# Minibinder mutations against a putative HAD superfamily phosphohydrolase

The target is a putative HAD superfamily Cof-like phosphohydrolase from Betaproteobacteria.

Target sequence: MSDLFALRREFIGRFDMPIPPEPRFAPENLAMWETMLSEEWQEFQQALADYKAQDPADTAQSTRLMAELTAEGVDVLNVLVGLLLSQGMPVEAMTRAIHEANLKKCVDGQVVRRADGKVLKPPGWQPADKEGVIRQAKSD

Starting binder sequence: SPVLSRFDSKLAIKALGYMQAKYIKQNPVSEDDKRALKEALDYAARLYREGRSDEETSAAVDRTLNIFRAVKAQ

The two are predicted to dock like this:
């Protein structure tokens, strides 16, 4: 996904919606973003239900359902990112920190899995320092 | 201004509606200005519902934004 965060900053800026330069509680638009997120999530759930009910032999229908599912999924992502940006959250740095922590679940190029396929935490593994990411964004 | 995608037009229409309602509740706005804001937003929403092109809908959204900016600048 090329630069989703930059595209959402551009959209929000175009419509004069504030983006705090650093993390802060900014209640002035929070209700708006929360309402839009709830609405788009319901639309996504409907698209997913329709997708699951497809006749996979009907390729034209399947393509339409894939398009709708993907579009609704992108809509949810865009609204969720907008909500976080409206609070000045360091979405890129947090994404990178969590990703790097997840990659450290490998031991000797292998992951340890539970019987249901869930990746397990190796001994000594640490989650991302999420509070540290916030503190750094506040300091510059 | 770049043409908005269909979803971004939907999002912009919802956002403008919310921001206009909040601004009117918190600031003195003339009846003529309230009417201008409502007419522009309703027109953009109608183009969106009718499935008009992204170019047409985006232009109506931009017009709505410009009217809102003008009202706020008073």
């Amino acid at each position: 996904m090329s630069d989703l965060f930059a595209l959402r900053r551009e959209f929000i800026g175009r419509f004069d919606m504030p983006i705090p330069p650093e993390p802060r509680f900014a209640p002035e638009n929070l209700a708006m973003w929360e309402t839009m997120l709830s609405e788009e999530w319901q639309e996504f759930q409907q698209a997913l239900a329709d997708y699951k009910a497809q006749d996979p032999a009907d390729t034209a229908q399947s393509t339409r359902l894939m398009a709708e599912l993907t579009a609704e999924g992108v809509d949810v992502l865009n609204v969720l990112v907008g909500l976080l940006l409206s609070q000045g959250m360091p979405v890129e740095a947090m994404t990178r920190a969590i990703h790097e922590a997840n990659l450290k679940k490998c031991v000797d190029g292998q992951v340890v899995r539970r019987a249901d396929g869930k990746v397990l935490k190796p001994p000594g593994w640490q989650p991302a320092d999420k509070e540290g990411v916030i503190r750094q964004a506040k300091s510059d | 201004s770049p043409v908005l995608s269909r979803f971004d037009s939907k999002l912009a229409i919802k956002a403008l509606g919310y921001m206009q309602a909040k601004y009117i509740k918190q600031n003195p706005v003339s009846e003529d200005d309230k009417r201008a804001l409502k007419e522009a937003l309703d027109y953009a929403a109608r183009l969106y519902r009718e499935g008009r092109s992204d170019e047409e809908t985006s232009a109506a959204v931009d017009r709505t934004l410009n009217i809102f900016r003008a009202v706020k600048a008073q």

All structures and binding effects described here are computed, and none has been measured.

## Helix 1 beside the target's phenylalanines

What is the verdict on A12G, in the binder's first helix: a help, a hindrance or neither?

Prediction: A help. The binder's Ala12 rests against the target's Phe11 and Phe15, whereas glycine only grazes them. Elsewhere, the binder's Leu11 gains contact with the target's Glu40, and its Tyr18 forms a hydrogen bond to the backbone of the target's Met32. Glycine usually destabilises a helix, but removing the methyl group may let this one settle more comfortably against the rings. A12G is kept, and this mutant replaces the starting design as the reference, the best design so far.

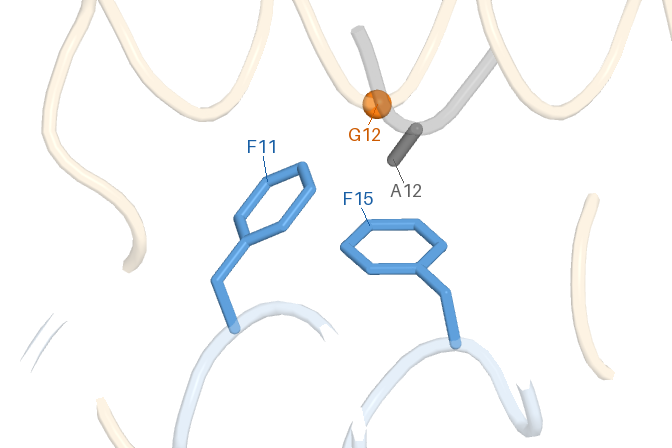
A12G beside the target's Phe11 and Phe15, with the old side chain in gray, the new one in orange and target residues in blue. Only one of the repeated predictions is pictured each time, with dashes for its possible hydrogen bonds; a bond that most other predictions lack is treated as absent in the text.

## Around the target's Arg14

Can the P2N mutant, altered in the binder's N-terminal loop, out-bind the reference?

Prediction: No, it ties. Proline and asparagine both hydrogen-bond to the target's Arg14 through the binder's backbone, which probably explains why the side chain matters little. The binder's Phe7 and Leu11 lose contact with the target's Ala71 and Glu40, respectively, at no evident cost. The reference stays as it is.

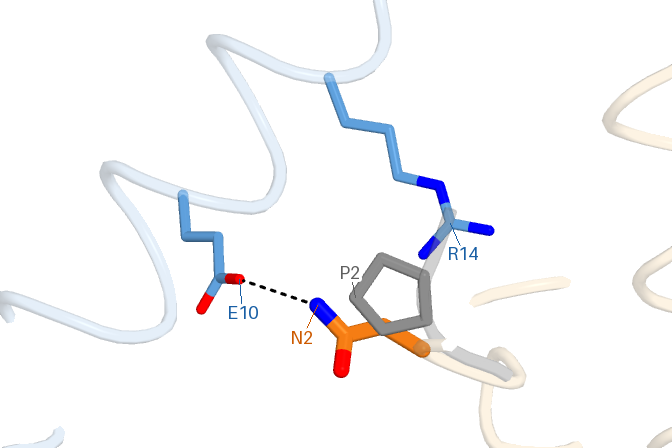
P2N with the target's Glu10 and Arg14.

Is R69Q, in the binder's third helix, bad news for binding?

Prediction: Yes, it is bad news. The binder's Arg69 forms a salt bridge with the target's Asp16 and a hydrogen bond to the backbone of the target's Arg14. Glutamine, shorter and uncharged, makes neither and merely brushes Asp16. This site seems to need the reach and positive charge of arginine, so Arg69 stays.

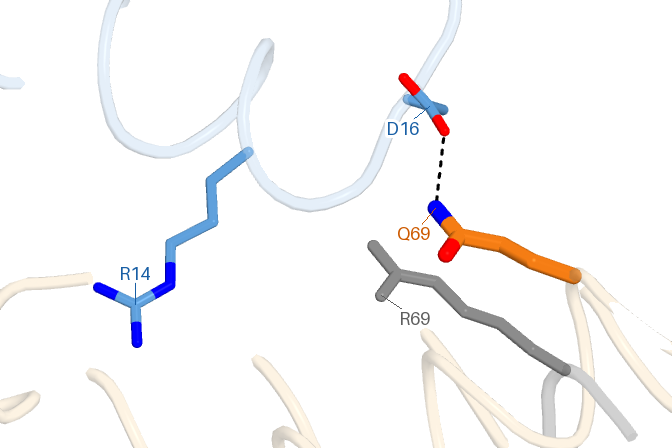
R69Q with the target's Arg14 and Asp16.

If we introduce S1Q at the binder's N-terminus, does binding go down?

Prediction: No, it holds steady. The binder's Ser1 hardly meets the target's Arg14, while the longer glutamine lies against it and adds a hydrogen bond. Chain ends tend to be mobile and exposed to water, so new contacts here may be worth little. The mutation is not kept.

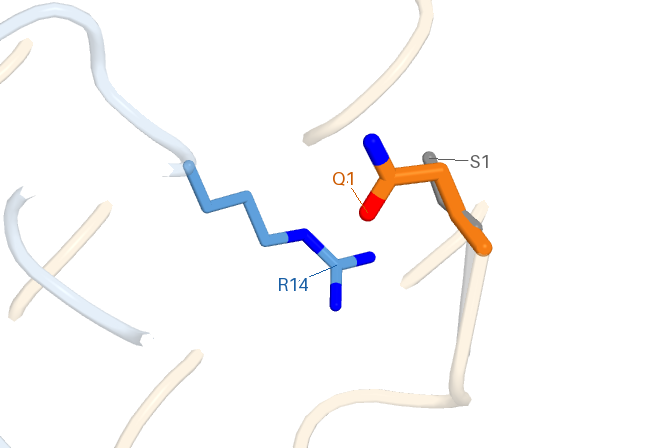
S1Q with the target's Arg14.

Is P2R, in the binder's N-terminal loop, an upgrade?

Prediction: No, more of a sidegrade. Arginine preserves the backbone hydrogen bond to the target's Arg14 and adds a salt bridge with the target's Glu10, while the binder's Tyr18 loses its hydrogen bond to the target's Met32. As with asparagine, the backbone interaction survives, and it may be what counts most at this position. The binder keeps Pro2.

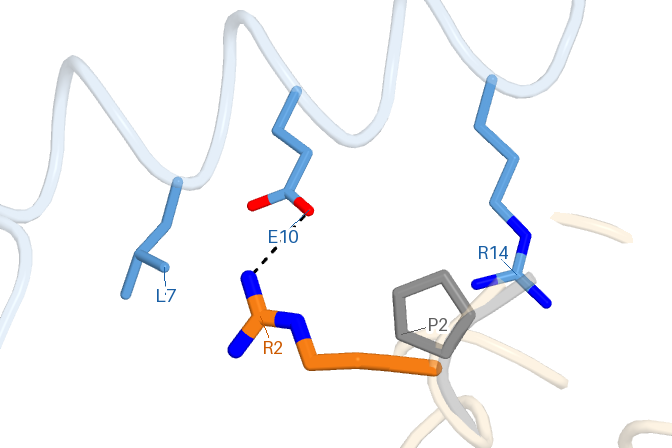
P2R with the target's Leu7, Glu10 and Arg14.

How would you characterise the binding outcome of L4D, further along the same loop?

Prediction: Impaired binding. The binder's Leu4 nestles against the target's Arg14 and Phe15. Aspartate might seem a natural partner for arginine, yet it finds no lasting contact with the target, and the backbone hydrogen bond from the binder's Pro2 to Arg14 also disappears.

New contacts from the binder's Leu11 to the target's Met36, and from the binder's Ser58 to Arg14 by a hydrogen bond, do not make up the difference. The loop probably relies on a nonpolar side chain to hold it down, and Leu4 stays.

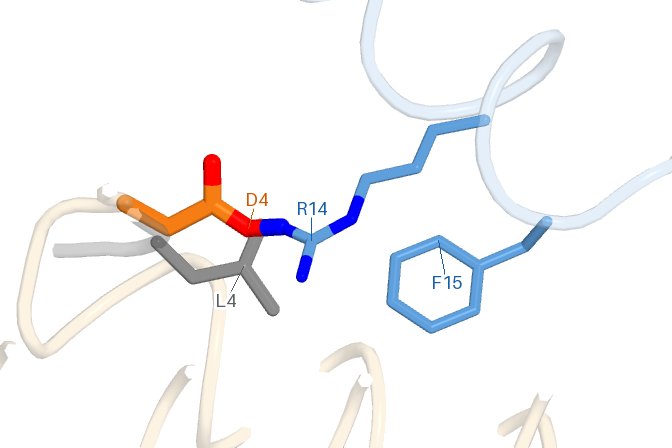
L4D with the target's Arg14 and Phe15.

## Along the binding face of helix 1

Is A15L, in the middle of the binder's first helix, a help, a hindrance or neither?

Prediction: A hindrance. The binder's Ala15 sits against the target's Met36, and leucine extends this contact to the target's Phe11 and Met32. The binder's Lys22 also gains a hydrogen bond to the target's Asn29. However, the binder's Leu4 comes away from the target's Phe15, and its Tyr18 from the target's Ala31. Leucine suits the greasy surroundings chemically, but its bulk may shift the helix and loosen contacts on either side. It is not kept.

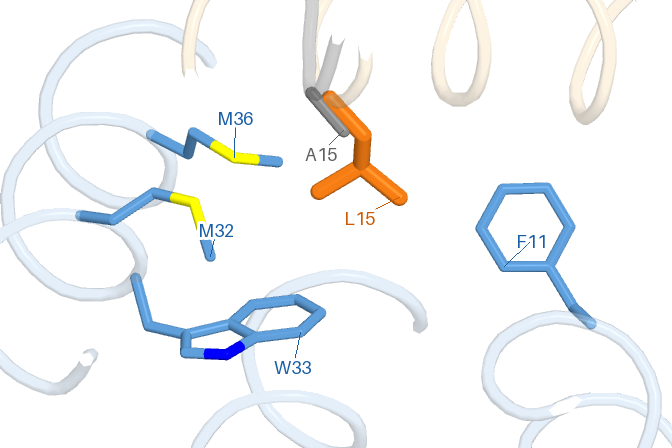
A15L with the target's Phe11, Met32, Trp33 and Met36.

Can the A15E mutant, changed at the same position, out-bind the reference?

Prediction: No, it falls far short. Glutamate trades alanine's contact with the target's Met36 for the target's Met17, Met32 and Trp33, none of which can balance its charge. The binder's Phe7 loses the target's Ala71, and its Leu11 loses the target's Glu40 and Val79. Both replacements suggest that space is tight here, and glutamate probably adds the cost of drawing a charge out of water. The binder keeps Ala15.

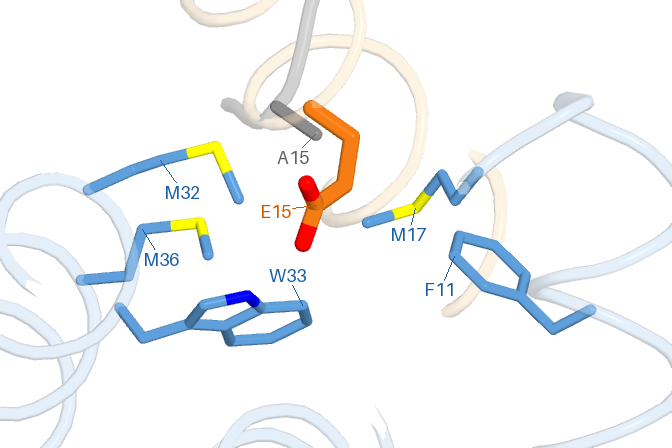
A15E with the target's Phe11, Met17, Met32, Trp33 and Met36.

Does D8L, early in the binder's first helix, spell bad news for binding?

Prediction: Yes, it does. The binder's Asp8 both leans on the target's Phe11 and forms a salt bridge with the target's Arg8. Leucine retains the contact with the ring but cannot pair with the arginine. The lost charge pair is the likely cause, and Asp8 stays.

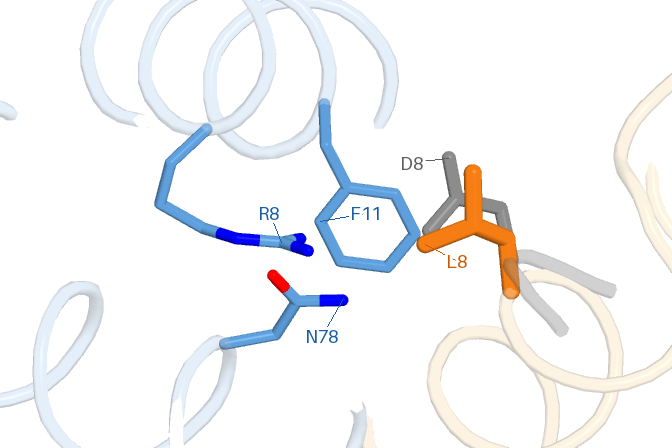
D8L with the target's Arg8, Phe11 and Asn78.

If we put F7S into the same helix, does binding drop?

Prediction: No, it goes up. The binder's Phe7 lies against the target's Ala71, whereas serine hydrogen-bonds to the target's Asp75. The binder's Leu11 gains contact with the target's Met36, although its Tyr18 gives up the hydrogen bond to the target's Met32. A small hydroxyl plausibly suits this acidic patch better than a large aromatic ring does. F7S joins A12G in the new reference.

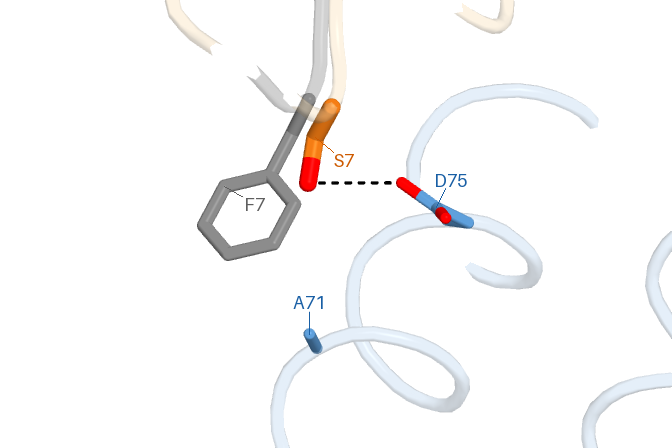
F7S with the target's Ala71 and Asp75.

Is L11W, a turn further along the binder's helix, an upgrade?

Prediction: No, a large downgrade. The binder's Leu11 fits among the target's Phe11, Met36, Glu40 and Val79. Tryptophan keeps Phe11 and Met36 but exchanges the others for the target's Ile12, Phe15, Met17 and Trp33.

The neighbours are disturbed too. The binder's Leu4 moves from the target's Phe15 to Phe11, while the binder's Lys14 and Ala15 lose the target's Met36 and Met32, respectively. The binder's Lys22 gains a hydrogen bond to the target's Asn29. The big ring touches more of the target, but it seems to wedge the rest of the interface out of place. Leu11 stays.

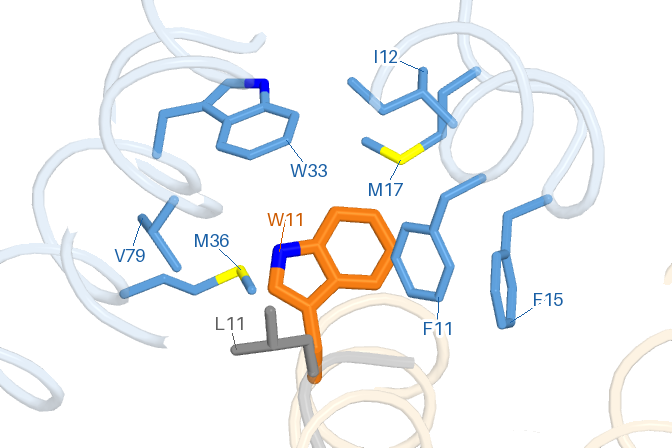
L11W with the target's Phe11, Ile12, Phe15, Met17, Trp33, Met36 and Val79.

How does binding fare with K22N, toward the far end of the binder's first helix?

Prediction: Unchanged binding. The binder's Lys22 donates a hydrogen bond to the backbone of the target's Glu28, and the shorter asparagine makes no persistent contact. A bond from a flexible lysine to a loop at the rim may offer little advantage over bonding with water. The reference is retained.

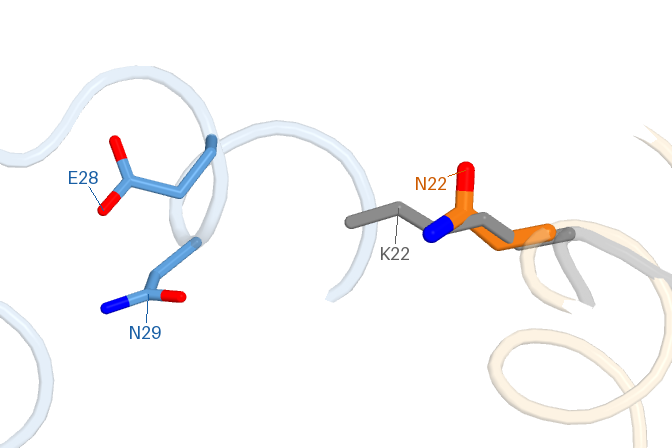
K22N with the target's Glu28 and Asn29.

## The binder's N-terminal loop

What is your verdict on L4V: does it help, hinder or do neither?

Prediction: It hinders. Where the binder's Leu4 covers the target's Arg14 and Phe15, valine only skims Arg14. Valine is nonpolar but a carbon shorter, so together with the aspartate mutant it suggests that this position needs reach as well as a greasy surface. It is not kept.

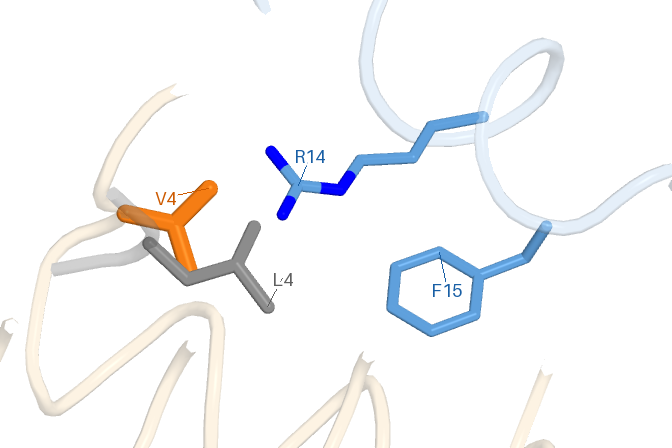
L4V with the target's Arg14 and Phe15.

Can the L4M mutant bind more tightly than the reference?

Prediction: No, the two are level. Methionine lies against the target's Arg14 and Phe15 just as leucine does. This fits the idea that a sufficiently long nonpolar side chain can do the job that aspartate and valine cannot. With no clear gain, the binder keeps Leu4.

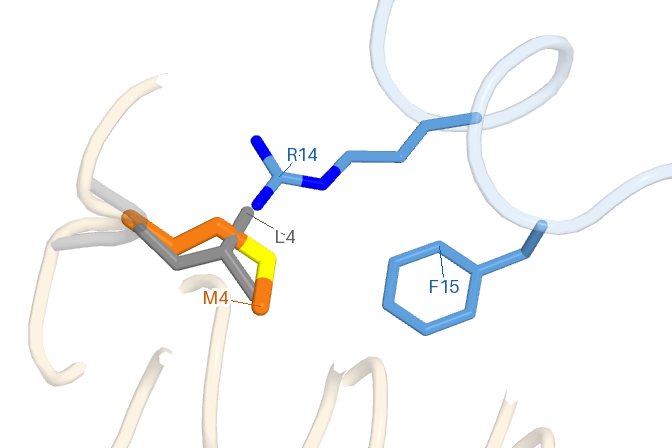
L4M with the target's Arg14 and Phe15.

Would S1L, at the tip of the loop, be bad news for binding?

Prediction: No, neither good nor bad. Leucine settles against the target's Arg14, which the binder's Ser1 scarcely reaches. Polar glutamine and nonpolar leucine thus give the same result, supporting the view that the terminus contributes little. Ser1 stays.

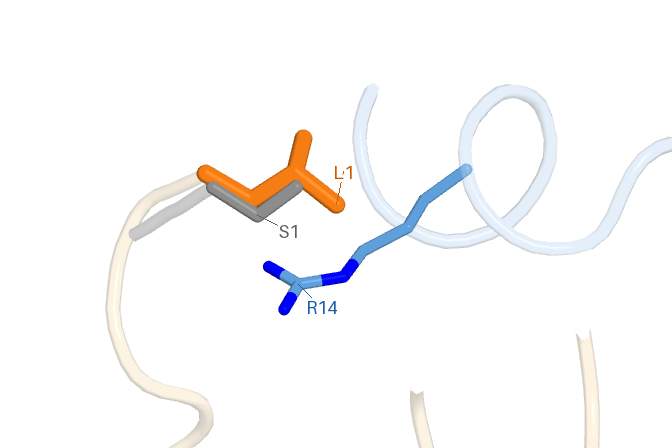
S1L with the target's Arg14.

## Other surfaces of helix 1

Does binding go down if we introduce S9A into the binder's first helix?

Prediction: No, it stays about the same. Neither serine nor alanine makes a sustained contact with the target from this position. Alanine generally favors a helix, but any such benefit does not show in the predicted binding, and the mutation is not kept.

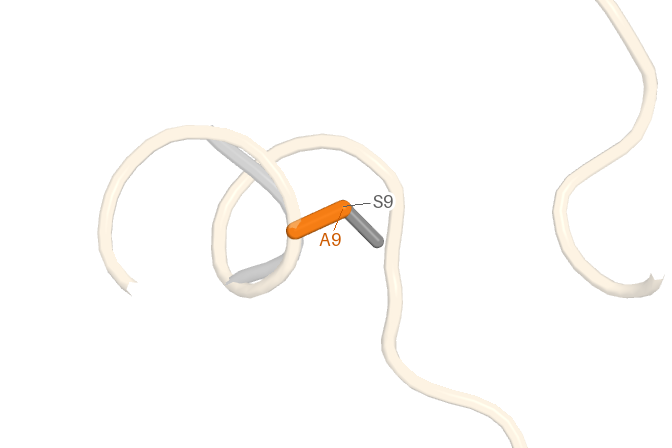
S9A, with no target residue near enough to be drawn.

Does Y18F, later in that helix, count as an upgrade?

Prediction: No, it is a sideways move. The binder's Tyr18 rests on the target's Ala31 and Met32, and phenylalanine does the same. The earlier hydrogen bond to Met32 is already absent from the reference, so removing the hydroxyl appears to cost nothing. The reference is unchanged.

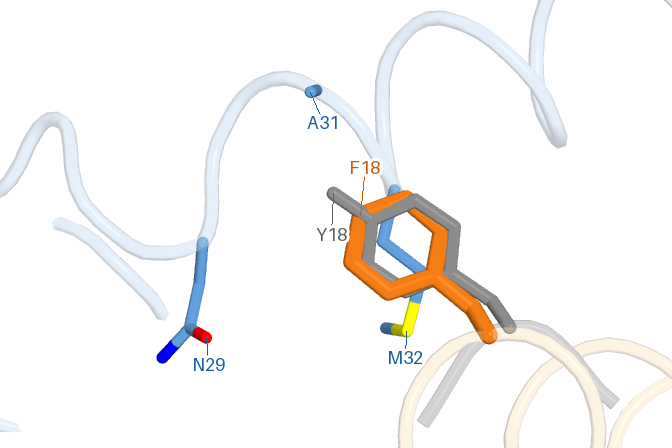
Y18F with the target's Asn29, Ala31 and Met32.

## The whole interface

The best design carries A12G and F7S. It is predicted to bind far better than the starting design, and its interface is modelled with confidence.

Final binder sequence: SPVLSRSDSKLGIKALGYMQAKYIKQNPVSEDDKRALKEALDYAARLYREGRSDEETSAAVDRTLNIFRAVKAQ

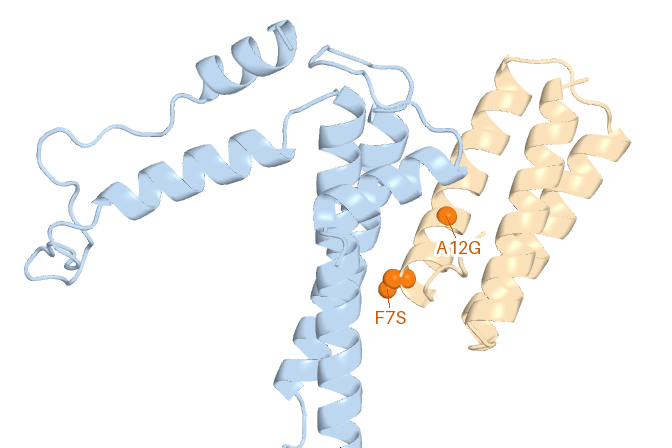
The final complex, with the target in pale blue, the binder in pale orange and the side chains that differ from the start as orange spheres.

## What this target wants from a binder

The predictions favor a closely fitting helix with modest side chains facing the target's phenylalanines and methionines: leucine at binder position 11, glycine at 12 and alanine at 15. They also favor serine over phenylalanine at 7, where it can bond to the target's Asp75, and leucine or methionine at 4 to reach the target's Arg14 and Phe15.

Around this core, the predictions favor matched charges, with the binder's Asp8 paired to the target's Arg8 and its Arg69 to the target's Asp16. In the final model, the binder's Lys10 and Lys14 also pair with the acidic patch around the target's Glu40, its Asp62 pairs with the target's Arg14, and its Leu16, Val61 and Leu65 surround the target's Phe15. These positions were not mutated, so their individual worth is unknown.

Binder positions 1, 2, 9, 18 and 22 tolerate the replacements tried, with no predicted gain. The changes to avoid, going by the predictions, are extra bulk at 11 or 15, a negative charge at 15, a short side chain at 4, and loss of the charge at 8 or 69.